# Nanobody replacements against aminoacyl-tRNA hydrolase

The target was aminoacyl-tRNA hydrolase: MKTRMYCVVNQYIAGIHAGIQSAHAMTEVFLDYPQRRNKASNLLWDWADSDKTMIVLNGGYQSNLQDLCSKLSILSGTYPWAFFCEEHDALNGAMTAVAVVLPEYMYNPQYMEVTDLVYRPGQLVGPQIANQYRDELGNVIHNYTQTEKDLITMIKSFRLKGE

The starting nanobody, numbered sequentially along its chain, was: QVQLVESGGGSVQAGGSLRLSCAASGRTVSSLTMAWFRQAPGKERENVAVIWSSIDLTYYAESVKGRFTISRDNAKNTVYLQMNSLKPEDTAVYYCAAVERGSLASPFPENWDYWGQGTQVTVSS

Every structure and binding effect here was computed, not measured.

## 1. Ser54 to Asn, Leu57 to Phe, Arg101 to Pro

In the binder's CDR2, Ser54 rested on target Cys85, and Leu57 grazed Cys69 and Ser70. In CDR3, Arg101 formed salt bridges with target Glu28 and Asp32 and lay against Leu31. The computed guess was that replacing all three greatly weakened binding. No reliable pose emerged. Losing the positive charge was one suspect among several.

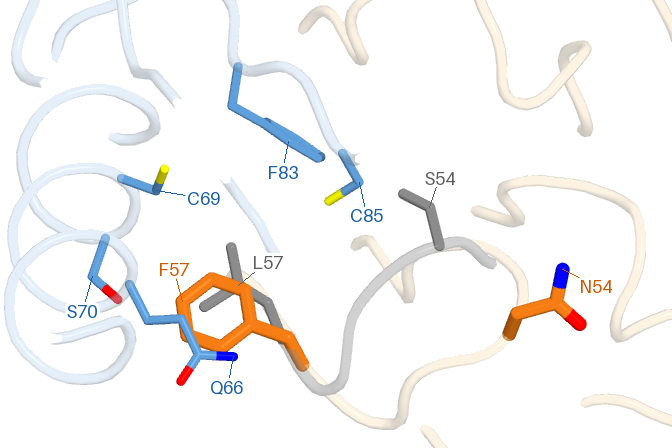
Leu57 to Phe and Ser54 to Asn, overlaid on the parent pose near Cys69, Phe83 and Cys85, with old side chains gray, new ones orange and target residues blue. The close-ups each come from a single predicted structure, whose polar contacts are dashed; the text goes by what most predictions agree on, which may be fewer bonds.

## 2. Arg101 to Asp

Here only the arginine bridging target Glu28 and Asp32 changed. This candidate was expected to bind far more weakly than the parent sequence. It could not be placed with confidence, probably because an acid facing two acids turned attraction into repulsion.

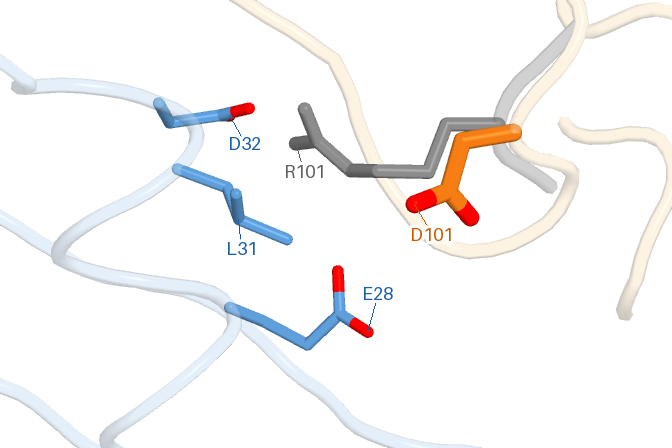
Arg101 to Asp, overlaid on the parent pose beside target Glu28, Leu31 and Asp32.

## 3. Asp56 to Asn

Asp56, in CDR2, only brushed target Gln66. Introducing Asn left predicted binding essentially intact, and the parent sequence stayed. Asn56 found no lasting partner, and binder Phe108 left target Asn38. The charge at 56 apparently mattered little.

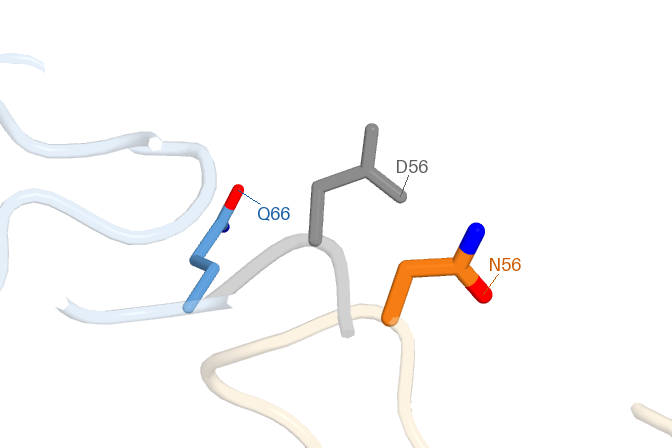
Asp56 to Asn near target Gln66.

## 4. Ile55 to Leu

Let's talk about Ile55, which sat against the target's hydrophobic Phe83 and Met95. Leucine there hurt predicted binding and was dropped. The pose became uncertain. Since these side chains differ only in branching, shape probably mattered as well as greasiness.

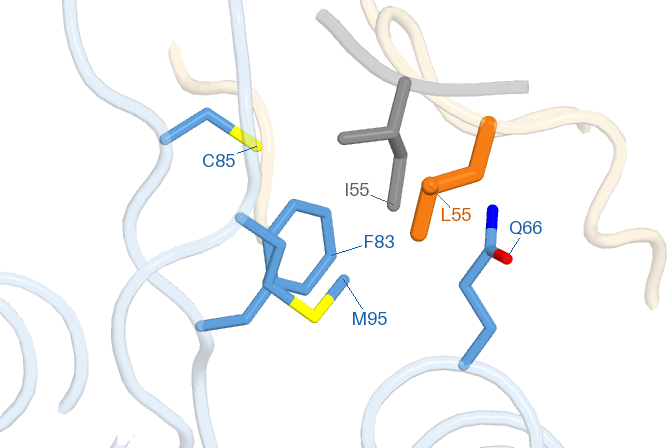
Ile55 to Leu beside target Phe83 and Met95.

## 5. Ser103 to Asn

Ser103, in CDR3, hydrogen-bonded to target Glu28 and leaned on it and Phe83. The model suggested that Asn left affinity about where it was, so the parent sequence remained. Asn103 kept the packing but bonded to the backbone of target Cys85 instead, plausibly an even trade.

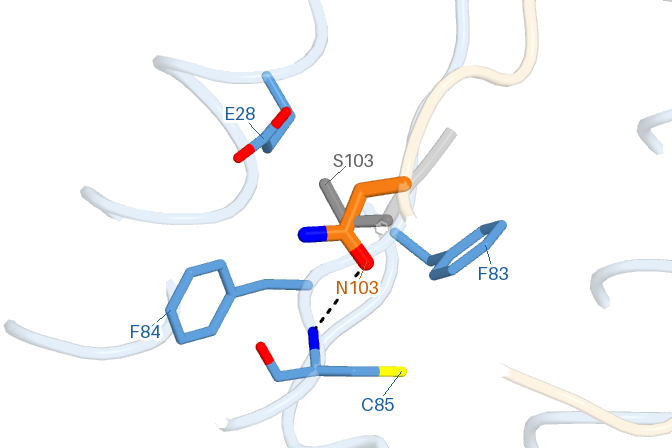
Ser103 to Asn among target Glu28, Phe83 and Cys85.

## 6. Tyr59 to Thr, Ala105 to Ser

Tyr59 in CDR2 skimmed target Ser73, and Ala105 in CDR3 hardly reached Asp32. The prediction was that this pair greatly strengthened binding, and it became the parent sequence.

Thr59 settled against Ser73. Ser105 hydrogen-bonded to target Asp32 through both backbone and side chain, bonded to the Trp81 backbone, and packed against that residue. Although binder Ser103 lost Glu28, a small hydroxyl tying a target helix to a strand may have outweighed that. Thr59 could also have contributed.

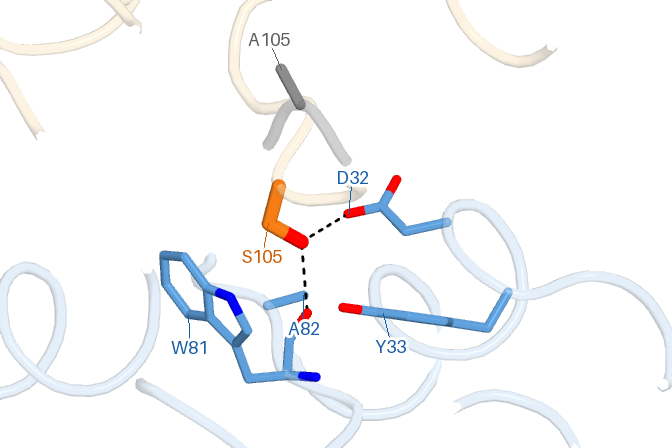
Ala105 to Ser between target Asp32 and Trp81.

## 7. Thr59 to Leu, Pro107 to Ile

Thr59 lay on target Ser73, and CDR3's Pro107 on Ser76. This candidate was expected to bind more weakly than the parent sequence and was set aside. Leu59 spread across target Cys69, Ser70 and Ser73, while Ile107 kept Ser76. Those contacts did not explain the decline; perhaps proline had braced the loop.

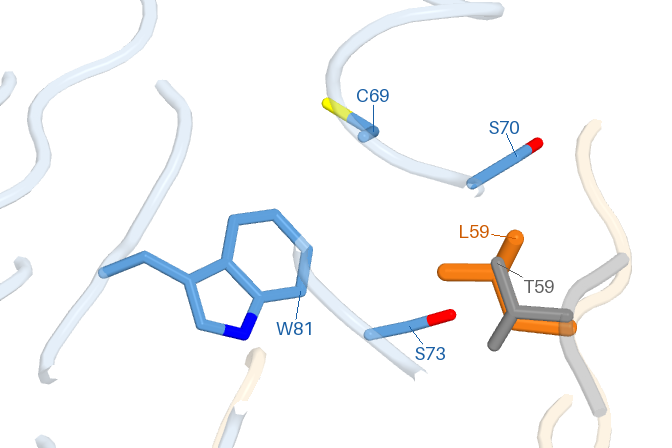
Thr59 to Leu by target Cys69, Ser70 and Ser73.

## 8. Leu104 to Val, Ser105 to Ala

Leu104 packed against target Asp32, while Ser105 linked Asp32 to Trp81. Introducing Val and Ala lowered predicted binding, so neither was kept. The shorter Val104 scarcely reached Asp32. Ala105 retained the backbone bond and the packing but lost both side-chain hydrogen bonds. Either loss could have been responsible.

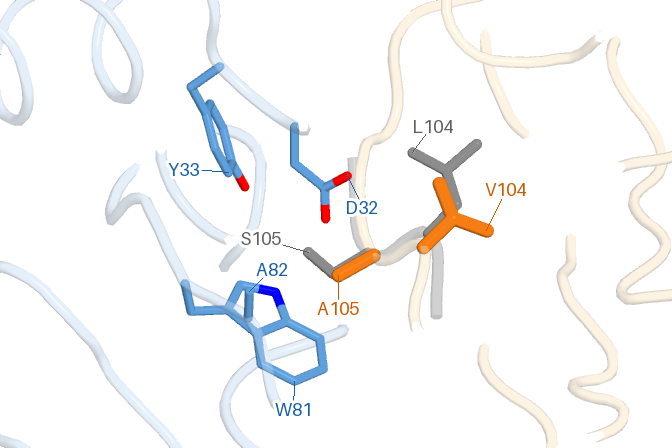
Ser105 to Ala and Leu104 to Val near target Asp32 and Trp81.

## 9. Leu104 to Met

Now consider Leu104 alone, still resting on target Asp32. Methionine helped predicted binding and entered the parent sequence. It touched the same residue, while binder Pro107 gained target Gly77 and binder Glu110 lost its salt bridge to Arg37. A flexible, unbranched chain may have fitted better, though the contacts gave no clear answer.

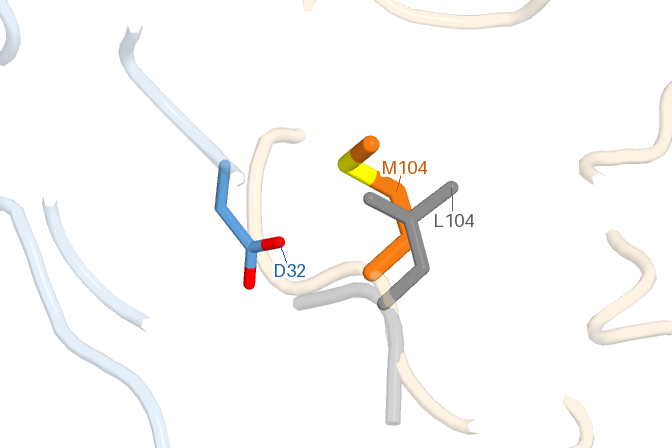
Leu104 to Met against target Asp32.

## 10. Ser54 to Tyr, Thr59 to His

Ser54 now lightly touched target Phe83, Cys85, Asn92 and Gly93, and Thr59 sat on Ser73. The model put this candidate's affinity far lower than before, and it was discarded. Yet Tyr54 reached target Glu87, and His59 hydrogen-bonded to Ser73. A ring at 54 may have been too bulky, but that replacement was never tested alone.

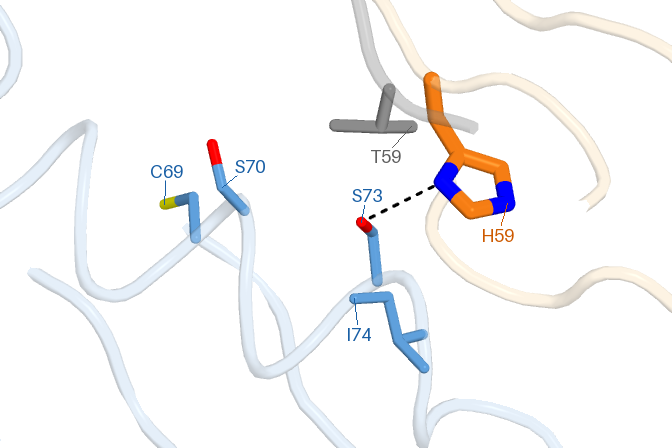
Thr59 to His near target Ser73 and Ile74.

## 11. Ser53 to Thr, Gly102 to Arg

Neither Ser53 in CDR2 nor Gly102 in CDR3 had a stable target partner. The computed guess was that the pair strengthened binding, and both were carried forward. Thr53 still made no lasting contact, whereas Arg102 bonded to the target's Cys85 backbone and lay against Glu87. A long cation plausibly suited that acidic loop, although Thr53 might have helped indirectly.

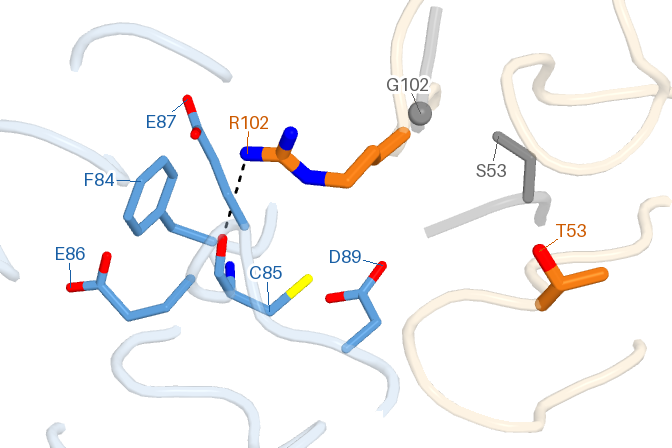
Gly102 to Arg and Ser53 to Thr, with target Cys85, Glu86 and Glu87.

## 12. Asp56 to His, Thr59 to Tyr, Ser103 to Gly

Asp56 grazed target Gln66, Thr59 contacted Ser73, and Ser103 touched Phe83 and was again bonded to Glu28. This candidate was expected to bind more strongly than the parent sequence, which it replaced.

His56 stayed marginal, the restored Tyr59 covered target Ser73 and Ile74, and Gly103 only skimmed Asp32 and Phe83. Broader packing at 59 or extra backbone freedom at 103 might have explained the gain.

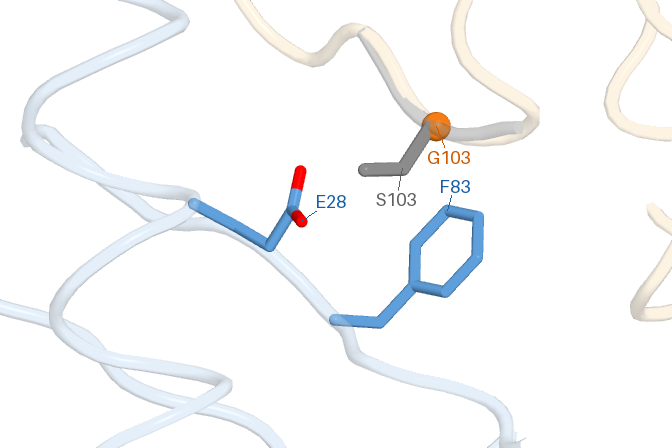
Ser103 to Gly near target Glu28 and Phe83.

## 13. Ile55 to Trp, Arg102 to Met, Pro107 to Gln

Ile55 nestled among target Cys69, Phe83 and Met95, its backbone bonded to Gln66. Arg102 by now only brushed the acidic loop, and Pro107 covered Ser76 and Gly77. Introducing these replacements sharply lowered predicted binding, and the parent sequence stood.

Trp55 shifted to target Cys85, Gly93 and Ala94, Met102 made only glancing contacts, and Gln107 bonded to Ser76. Binder Trp52 lost target Ser73 and Trp81, suggesting that the larger residue at 55 had dislodged CDR2, though all three could have contributed.

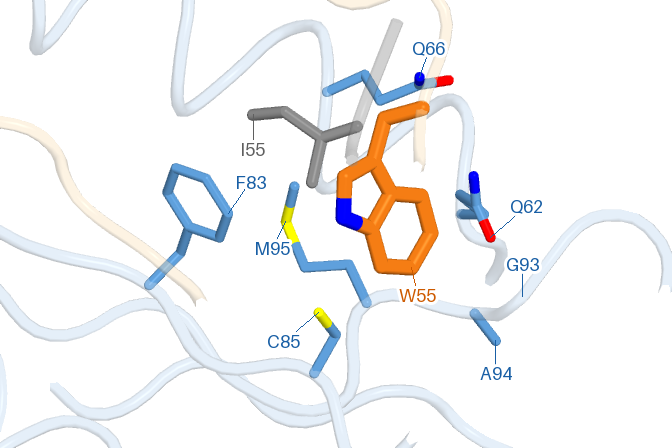
Ile55 to Trp among target Phe83, Cys85, Gly93 and Met95.

## 14. Phe108 to Leu

Let's turn to Phe108, in CDR3, which lay on target Asn38 and Gly77. Leucine hardly changed predicted binding and was not adopted. It packed against target Arg37 and Asn38, and binder Glu110 regained its salt bridge, so the ring seemed dispensable.

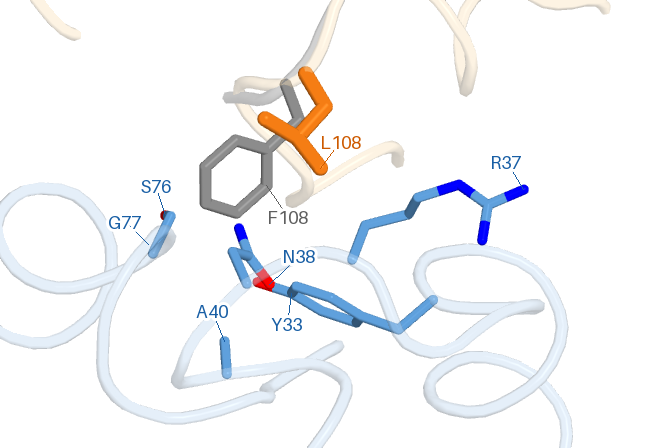
Phe108 to Leu near target Arg37, Asn38 and Gly77.

## 15. Gly103 to Ser, Ser106 to Thr

Gly103 skimmed target Asp32 and Phe83, and Ser106, also in CDR3, rested on Tyr33. The model suggested that this pair left affinity far lower than before, and the parent sequence was retained.

Ser103 bonded to the target's Phe83 backbone and Thr106 touched Asp32 and Tyr33, but binder Met104 lost Asp32 and Pro107 lost Gly77. Earlier parents had tolerated Ser103, so crowding by Thr106, or the combination, may have shifted the loop.

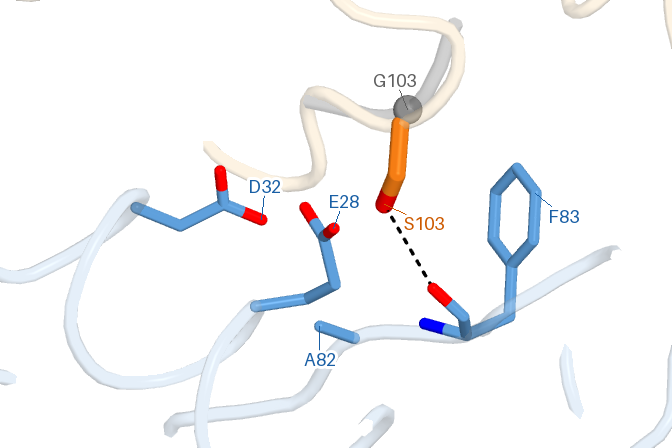
Gly103 to Ser near target Asp32 and Phe83.

## What this target wanted

The best design was candidate 12, with a confident pose and far stronger predicted binding than the start: QVQLVESGGGSVQAGGSLRLSCAASGRTVSSLTMAWFRQAPGKERENVAVIWTSIHLTYYAESVKGRFTISRDNAKNTVYLQMNSLKPEDTAVYYCAAVERRGMSSPFPENWDYWGQGTQVTVSS

It carried Ser53 to Thr, Asp56 to His, Gly102 to Arg, Ser103 to Gly, Leu104 to Met and Ala105 to Ser.

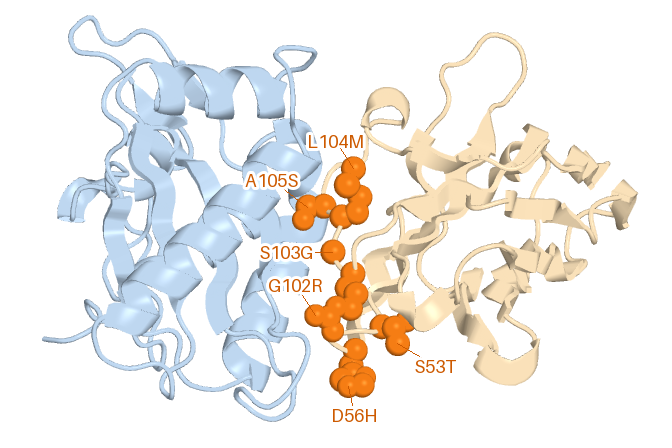
The final complex, with the target pale blue, the binder pale orange and side chains differing from the start as orange spheres.

In CDR3, the predictions favored a cation at 101 facing target Glu28 and Asp32, methionine at 104, and a small hydroxyl at 105 linking Asp32 to Trp81. Arg102, Gly103, Ser106 and Pro107 were supported only in combinations, while 108 accepted either Phe or Leu.

In CDR2, they favored hydrophobic packing: Ile55 on target Cys69, Phe83 and Met95, accompanied by the unvaried Trp52 on Trp81 and Phe83, Leu57 on Cys69 and Ser70, and Tyr59 on Ser73 and Ile74.

They argued against an acid at 101 and leucine at 55 and, less certainly, against large rings at 54 or 55 and branched replacements at 104, 106 or 107. Extra contacts alone did not guarantee stronger predicted binding.